A binder for this site on the DUF1272 domain-containing protein from Burkholderiaceae faces a mixed chemical problem. A helix presents valine, leucine and threonine side chains among charged and polar neighbours, and covering the nonpolar surface risks stripping water from groups that then need new partners. All structures and effects on binding described here are a prediction model's presumably sensible estimates, and none has been measured.

The target sequence is: MLELRPSCEGCGKPLPPNASDAMICTYECTFCEVCALTRLRNVCPNCGGNFQHRPIRTRAQLEKHPARTEPHVGALDEASHARFFERYRDTPPNER

The starting design, a 63-residue minibinder, is: DYMYYLLRKRSPERIEQFARGLHRALPGDRRTITLIIRALIRMRDKGIISEEQAIRYIRILLQ

In silico complex, binder last:
């Protein structure tokens, strides 16, 4: 089930379940839209894939399946991002 | 051109959100700020945003 992480893994901005600016990669690394698209330039630091907007879980479904409350442990790995960015910066997401 | 294509179709509220969030996302990154300013100037020159909007966003980016 999709993990709803509570904050941006780049800048710490709160990203509640209904945040319209939360973005995720295929491994569910979670960033605010500003971090994902300006700082990371649409290259995930952990896998190199693109970001998409996180789907909204309805209030009724949140009662059954609450969001994660603990922040994701781990700092943004700048060296890993630099390696993935150099590799993929000129490659469309569907060709990576 | 990346920042231009990133911003050119966004609403004024989303552009302002980007400008206000940039210092948290990229503390001290003057290079990225410069690229965004150039994109905003290009959008003004093409009539996508007004001069007043461009000045507003640039002031937010430079504070």
């Amino acid at each position: 089930m999709l993990e709803l992480r509570p904050s941006c893994e780049g800048c710490g901005k709160p990203l509640p379940p209904n945040a319209s600016d939360a973005m995720i990669c295929t491994y569910e690394c979670t960033f605010c839209e500003v971090c994902a698209l300006t700082r990371l330039r649409n290259v995930c630091p952990n896998c190199g894939g693109n970001f998409q907007h996180r789907p909204i879980r309805t209030r009724a479904q949140l009662e059954k399946h609450p969001a994660r409350t603990e922040p994701h442990v781990g700092a943004l790995d700048e060296a890993s991002h630099a390696r993935f960015f150099e590799r993929y910066r000129d490659t469309p997401p569907n060709e990576r | 051109d990346y920042m231009y294509y990133l911003l050119r179709k966004r609403s004024p509220e989303r552009i302002e959100q980007f400008a206000r969030g940039l210092h948290r996302a990229l503390p001290g990154d003057r290079r990225t700020i410069t690229l965004i300013i150039r994109a905003l100037i290009r959008m003004r020159d093409k009539g996508i945003i007004s001069e007043e909007q461009a000045i507003r966003y640039i002031r937010i980016l430079l504070q």

From the binder's first helix, Tyr2 hydrogen-bonds to the backbone of target Leu37 and lies against Leu37 and Arg41, while Met3 meets target Thr38 and Leu6 meets Leu37. Binder Arg10, in a loop, and Arg14, in the second helix, both form salt bridges with target Glu33. Further along that helix, Phe18 spans target Glu33, Val34, Leu37 and Thr38. Each step alters the running best, initially this design, and only improvements are carried forward.

## Step 1: Y2F

Y2F is predicted to impair binding severely. The substitution removes only the hydroxyl of binder Tyr2, yet the complex no longer has a reliable pose. That hydroxyl probably supplies the hydrogen bond to the backbone of target Leu37.

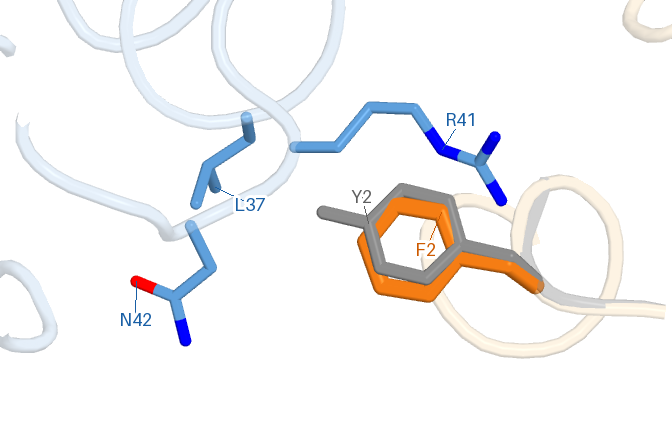
Y2F laid onto the earlier pose, with the old side chain gray, the new one orange, and target Leu37, Arg41 and Asn42 blue. Only one of the repeated predictions is pictured each time, with dashes for its possible hydrogen bonds; the discussion ignores those that don't recur across predictions.

## Step 2: L26M

Predicted affinity is higher with L26M, which joins the running best. In the loop after the binder's second helix, leucine rests against target Thr38 and Arg39, whereas methionine rests against Arg39 alone. A flexible, unbranched chain may fit more easily, but the contacts do not explain the gain.

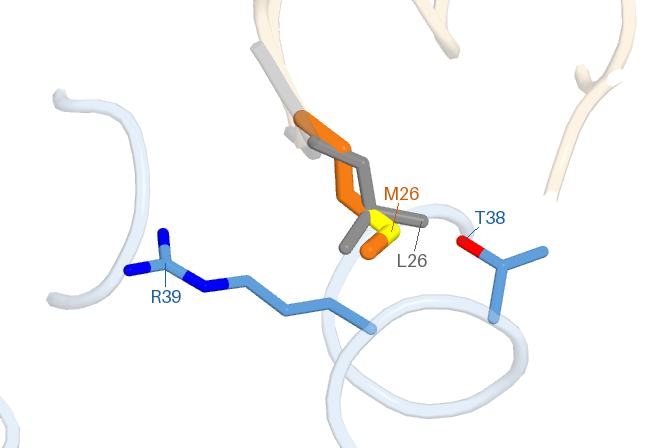
L26M beside target Thr38 and Arg39.

## Step 3: Y2F with Met26

Repeated in the design carrying Met26, Y2F is again far inferior by the score. Tyrosine engages target Leu37 and Arg41, while phenylalanine leaves the binder's placement uncertain. The altered loop evidently cannot make up for the missing hydroxyl.

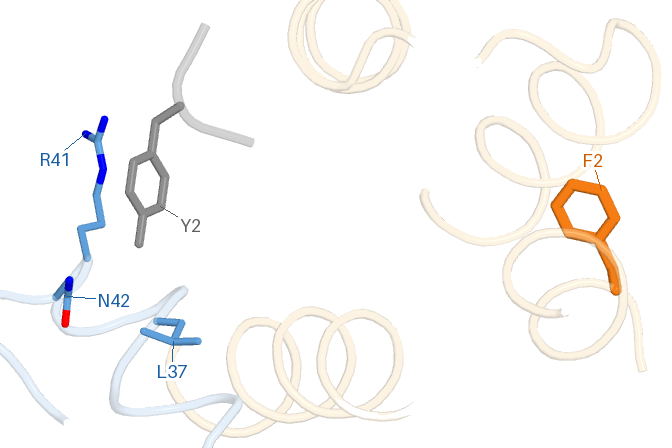
Y2F on the earlier pose, near target Leu37, Arg41 and Asn42.

## Step 4: L6E and L22V

Together, L6E and L22V are predicted to improve binding greatly, and both are kept. Binder Glu6 retains leucine's contact with target Leu37 and adds a hydrogen bond to Asn42, as suits a side chain with a hydrocarbon stem and a polar tip. In the second helix, Leu22 only grazes target Val34 and Thr38, but the smaller Val22 settles against Val34.

The whole pose shifts. Binder Met3 moves from target Thr38 to Leu37, and binder Arg10 also reaches Leu37, while Tyr2 loses its packing there. Binder Arg14 trades its salt bridge with target Glu33 for a hydrogen bond to the backbone of Ser20. Neither substitution can be credited separately.

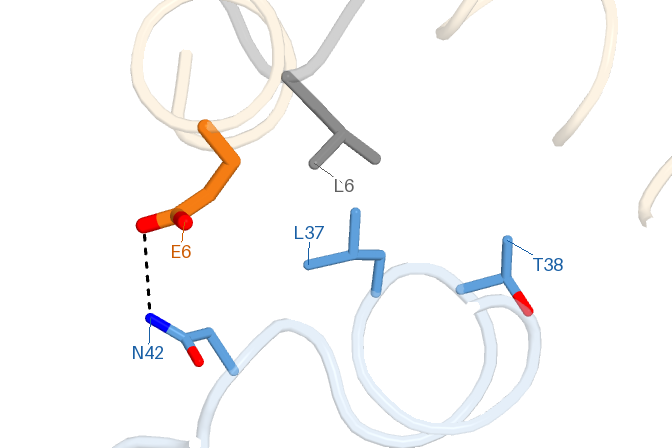
L6E beside target Leu37, Thr38 and Asn42.

## Step 5: Y2H and R14P

With Y2H and R14P, predicted affinity is much lower, and no dependable pose emerges. Histidine may be too short to reach the backbone of target Leu37. Proline lacks the arginine's means of bonding to target Ser20 and His53, and could also distort the second helix.

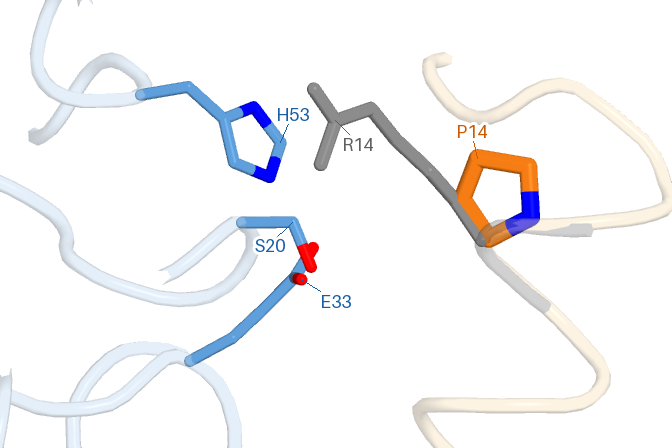
R14P on the earlier pose, near target Ser20, Glu33 and His53.

## Step 6: Y2R

Y2R is inferior to the running best by the score. In place of tyrosine's contacts with target Leu37 and Arg41, arginine forms a salt bridge with target Asp90 and a hydrogen bond to the backbone of Arg89. It also lies against the like-charged Arg89, and these new partners apparently do not repay the loss of the old.

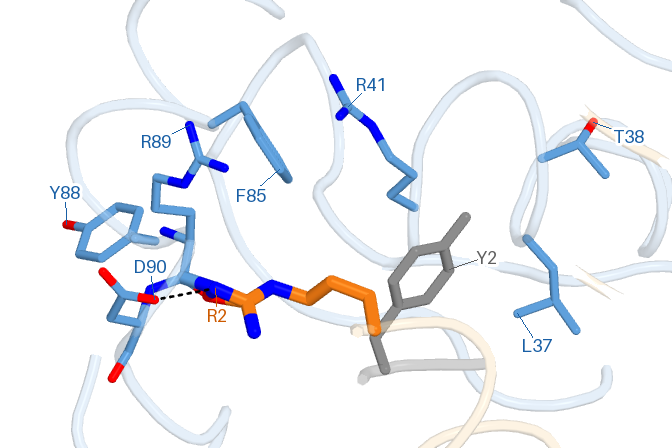
Y2R among target Leu37, Arg41, Arg89 and Asp90.

## Step 7: R10M and G21A

Combining R10M with G21A is predicted to impair binding sharply. Binder Met10 still touches target Glu33 but cannot pair with its charge, a role that passes to binder Arg14. Ala21, like glycine, only brushes target Val34. Elsewhere, binder Gln17 loses its hydrogen bond to target Ser20, Phe18 leaves target Thr38, and binder Arg31 approaches the like charge of target Arg41, so the cost may be spread widely.

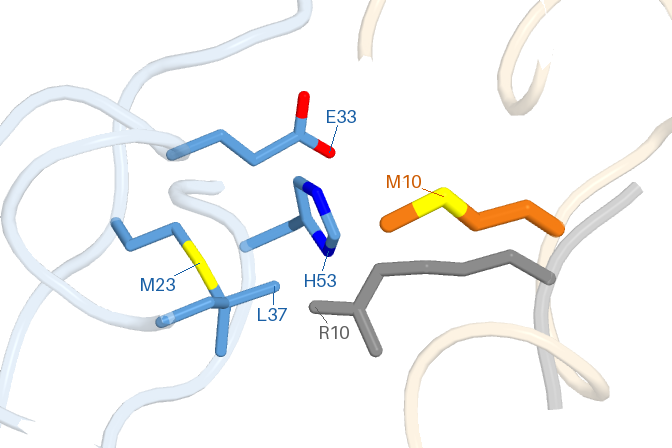
R10M beside target Met23, Glu33, Leu37 and His53.

## Step 8: Y2W and E6Y

The variant with Y2W and E6Y is far inferior by the score and cannot be placed with confidence. Both substitutions add bulk to the first helix beside target Leu37. Crowding is plausible, as is loss of the hydrogen bonds to target Leu37 and Asn42.

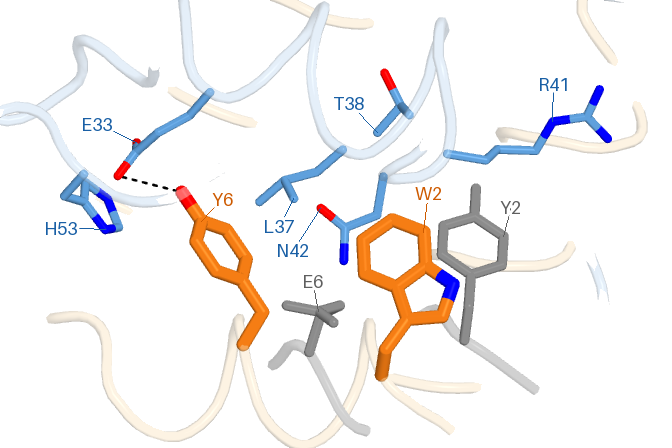
Y2W and E6Y near target Leu37, Thr38, Arg41 and Asn42.

## Step 9: F18W and G21I

F18W and G21I give much lower predicted affinity, with the pose unresolved. Binder Phe18 already fits against the target helix, and Gly21 lies just off target Val34. Enlarging both may hold the two helices apart.

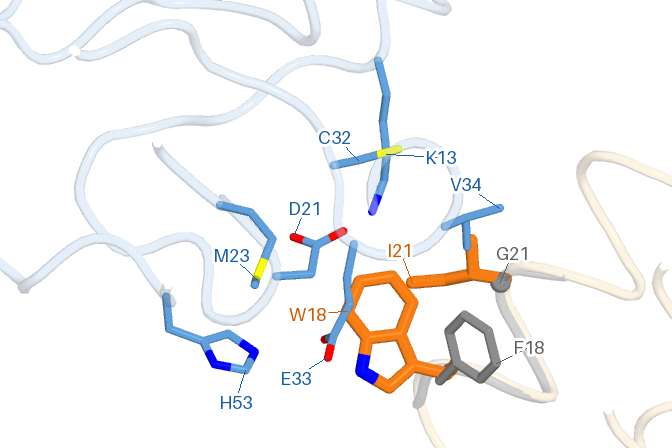
F18W and G21I on the earlier pose, near target Met23, Glu33 and Val34.

## Step 10: F18I and V22W

Pairing F18I with V22W is predicted to impair binding heavily. Isoleucine removes the flat ring that covers the target helix, while tryptophan puts a large one where valine meets target Val34. Either could spoil the fit, though there is no trustworthy pose to show how.

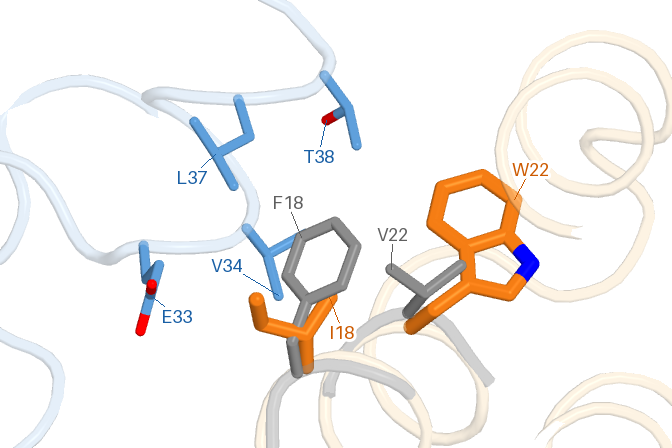
F18I and V22W on the earlier pose, facing target Glu33, Val34, Leu37 and Thr38.

## Step 11: R14Q and V22L

R14Q with V22L is much inferior by the score, and the docking becomes uncertain. Glutamine shortens and neutralizes the side chain that bonds to target Ser20 and His53. Leucine, restored at binder position 22, may be too long beside target Val34 in the shifted pose.

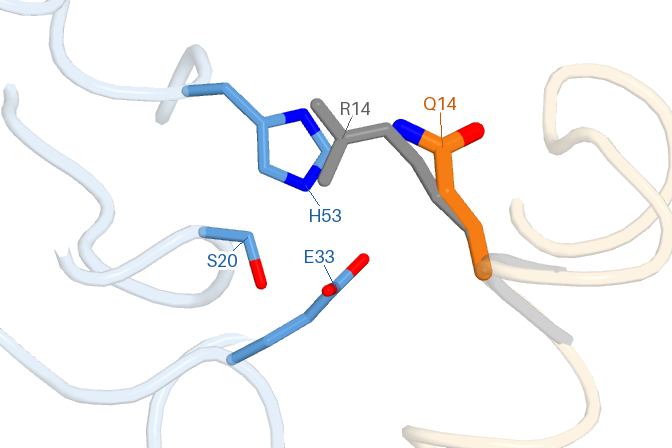
R14Q on the earlier pose, beside target Ser20, Glu33 and His53.

## Step 12: Y2E and F18N

Predicted affinity is far lower after Y2E and F18N, and no clear pose remains. Two aromatic residues that engage target Leu37 become smaller and polar, presumably sacrificing both the reach of Tyr2 and the nonpolar cover of Phe18.

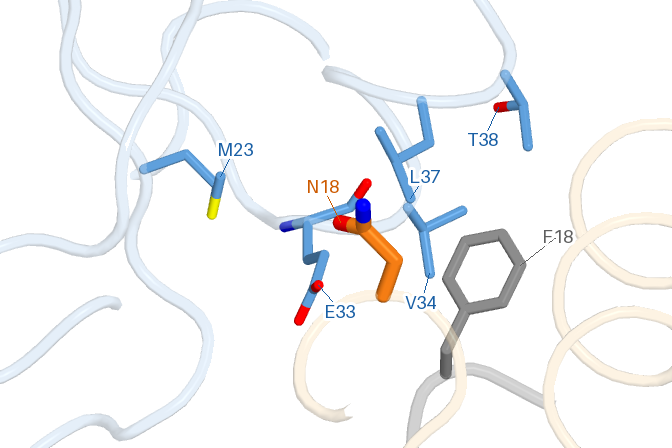
F18N on the earlier pose, near target Glu33, Val34, Leu37 and Thr38.

## Step 13: E6Q and R10M

E6Q and R10M are together predicted to impair binding greatly. Binder Gln6 has only glancing contact with target Leu37 and Asn42, without glutamate's hydrogen bond, and Met10 merely skims target Glu33 and Leu37. Binder Met3 also leaves Leu37. Binder Arg14 picks up a salt bridge to Glu33, apparently too little compensation.

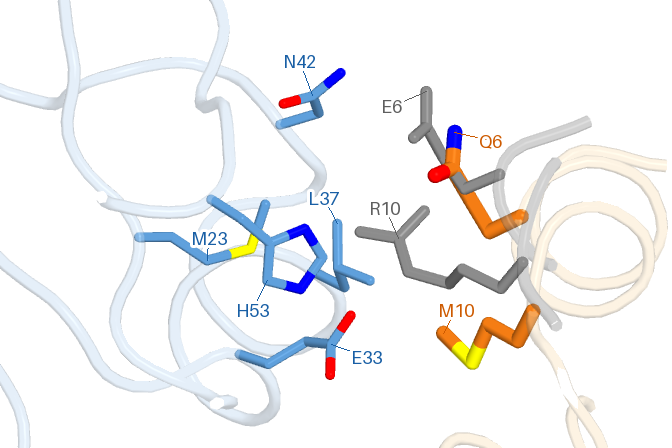
E6Q and R10M beside target Glu33, Leu37 and Asn42.

## Step 14: R10L and M26Q

The combination of R10L and M26Q is far inferior by the score. Binder Gln26 replaces methionine's packing, now against target Thr38, with a hydrogen bond, while Leu10 scarcely reaches target Glu33. Binder Arg14 again turns to Glu33 and loses its packing against His53, and binder Gln17 releases target Ser20. Recruiting Arg14 may thus come at a price.

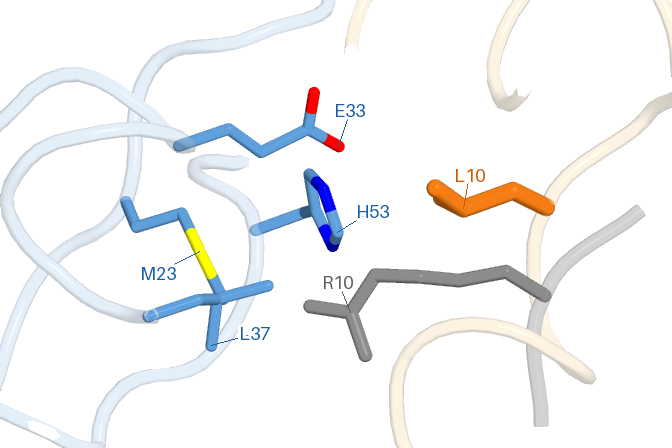
R10L near target Met23, Glu33, Leu37 and His53.

## Step 15: Q17R and G21I

With Q17R and G21I in the second helix, predicted affinity is much lower and the binder's position is undetermined. The glutamine that bonds to target Ser20 is replaced, and a branched side chain appears beside target Val34. G21I is shared with step 9, which suggests limited room there without proving it.

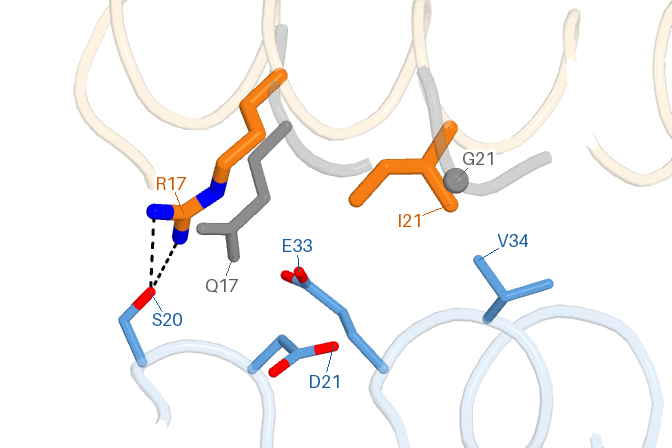
Q17R and G21I near target Ser20, Asp21, Glu33 and Val34.

## Step 16: Y2M and R10V

Y2M plus R10V is predicted to impair binding severely, leaving no credible pose. Methionine cannot reproduce tyrosine's hydrogen bond to target Leu37, nor valine the salt bridge to Glu33. Nonpolar surface alone seems insufficient at this pair of positions.

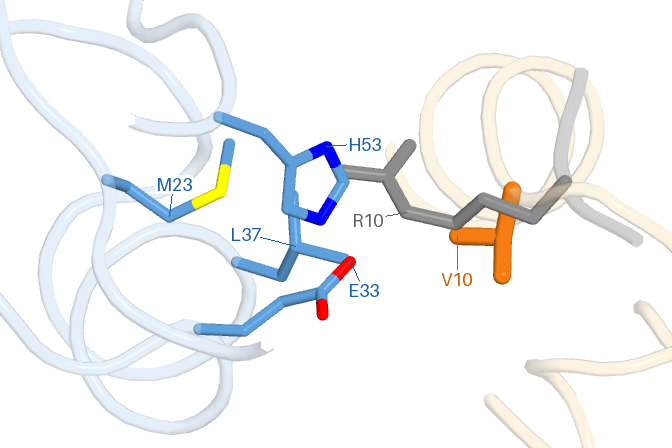
R10V on the earlier pose, near target Met23, Glu33, Leu37 and His53.

## Step 17: R14Q

On its own, R14Q leaves predicted affinity essentially unchanged, and the running best keeps arginine. Glutamine gives up the hydrogen bonds to target Ser20 and His53, and binder Arg10 slips off target Leu37, so these contacts appear to add little net benefit. By inference, the loss in step 11 stems from V22L, alone or in combination.

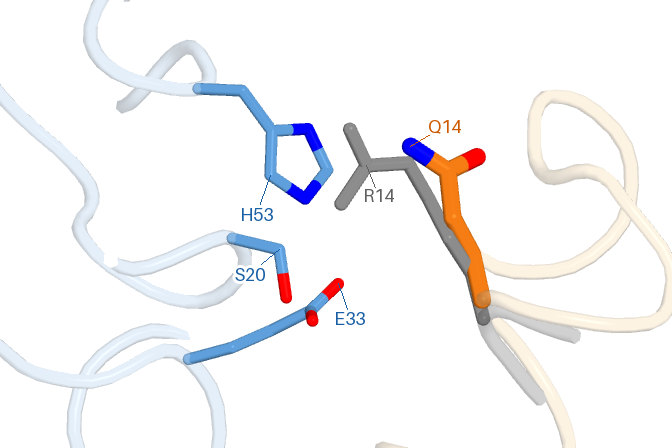
R14Q beside target Ser20, Glu33 and His53.

## Step 18: R10M and Q17R

R10M with Q17R is inferior by the score. Binder Arg17 preserves the hydrogen bond to target Ser20, but Met10 forfeits the salt bridge to target Glu33. In the first helix, Tyr2 gains a bond to the backbone of target Asn42, while Met3 and Glu6 leave target Leu37 and Glu6 loses its own bond to Asn42.

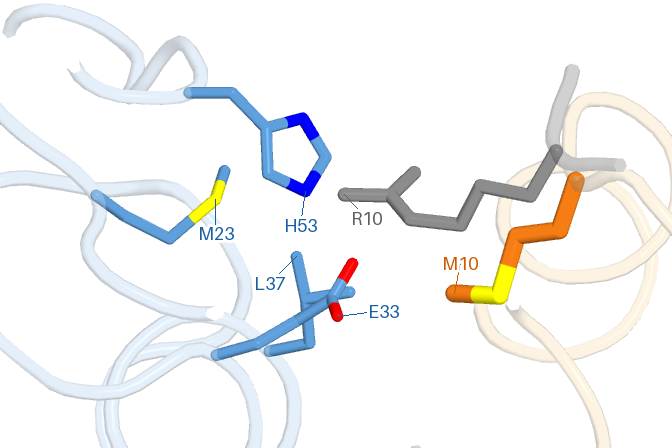
R10M among target Met23, Glu33, Leu37 and His53.

## Step 19: L35E

L35E is predicted to improve binding and is carried forward. Leucine at this position in the binder's third helix has no lasting contact with the target, whereas glutamate forms a salt bridge with target Arg41. Binder Tyr2 also gains packing against target Leu37 and Asn42 and a bond to the Asn42 backbone, although binder Met3 leaves Leu37. The new charge pair may steady the target loop beside the tyrosine.

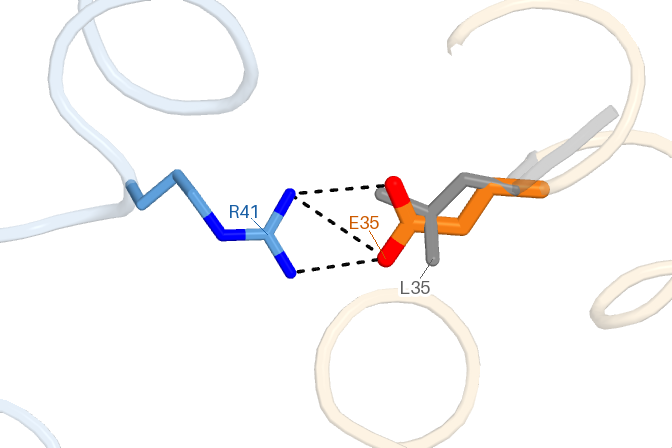
L35E beside target Arg41.

## The resulting design

The overall best carries L6E, L22V, L26M and L35E. It is far superior to the start by the score, and its interface is predicted with confidence.

Its sequence is: DYMYYELRKRSPERIEQFARGVHRAMPGDRRTITEIIRALIRMRDKGIISEEQAIRYIRILLQ

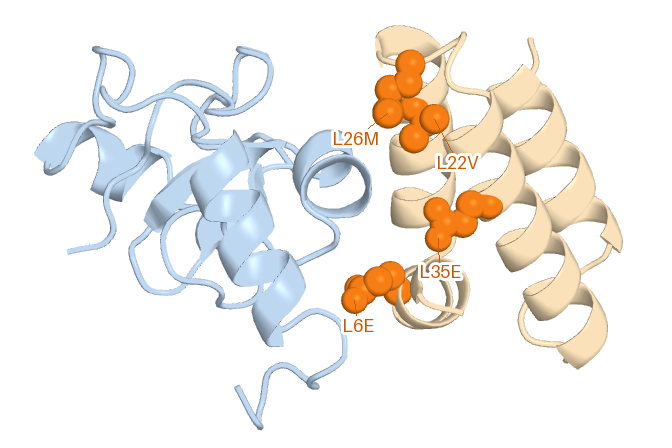
The whole final complex, with the target pale blue, the binder pale orange and side chains that differ from the start as orange spheres.

The predictions favor a compact nonpolar centre with well-placed polar groups around it. The clearest preference is for tyrosine at binder position 2, bonding to the backbone of target Leu37 and Asn42, where even phenylalanine fares poorly. Over the target helix, the favored binder residues are Phe18, a small Val22 and Gly21, with methionine preferred to leucine at position 26. Added bulk at positions 21 and 22 and replacement of Phe18 are disfavored, although that evidence comes from paired substitutions.

Around this centre, the predictions favor binder Glu35 opposite target Arg41, binder Glu6 (introduced together with Val22) beside target Asn42, and binder Arg10 opposite target Glu33. Every variant with a nonpolar residue at position 10 has lower predicted affinity, though each carries a second change. Position 14 is more forgiving and accepts glutamine. On these predictions, a design should chiefly avoid losing the tyrosine hydroxyl, crowding target Val34, or removing the positive charge at position 10.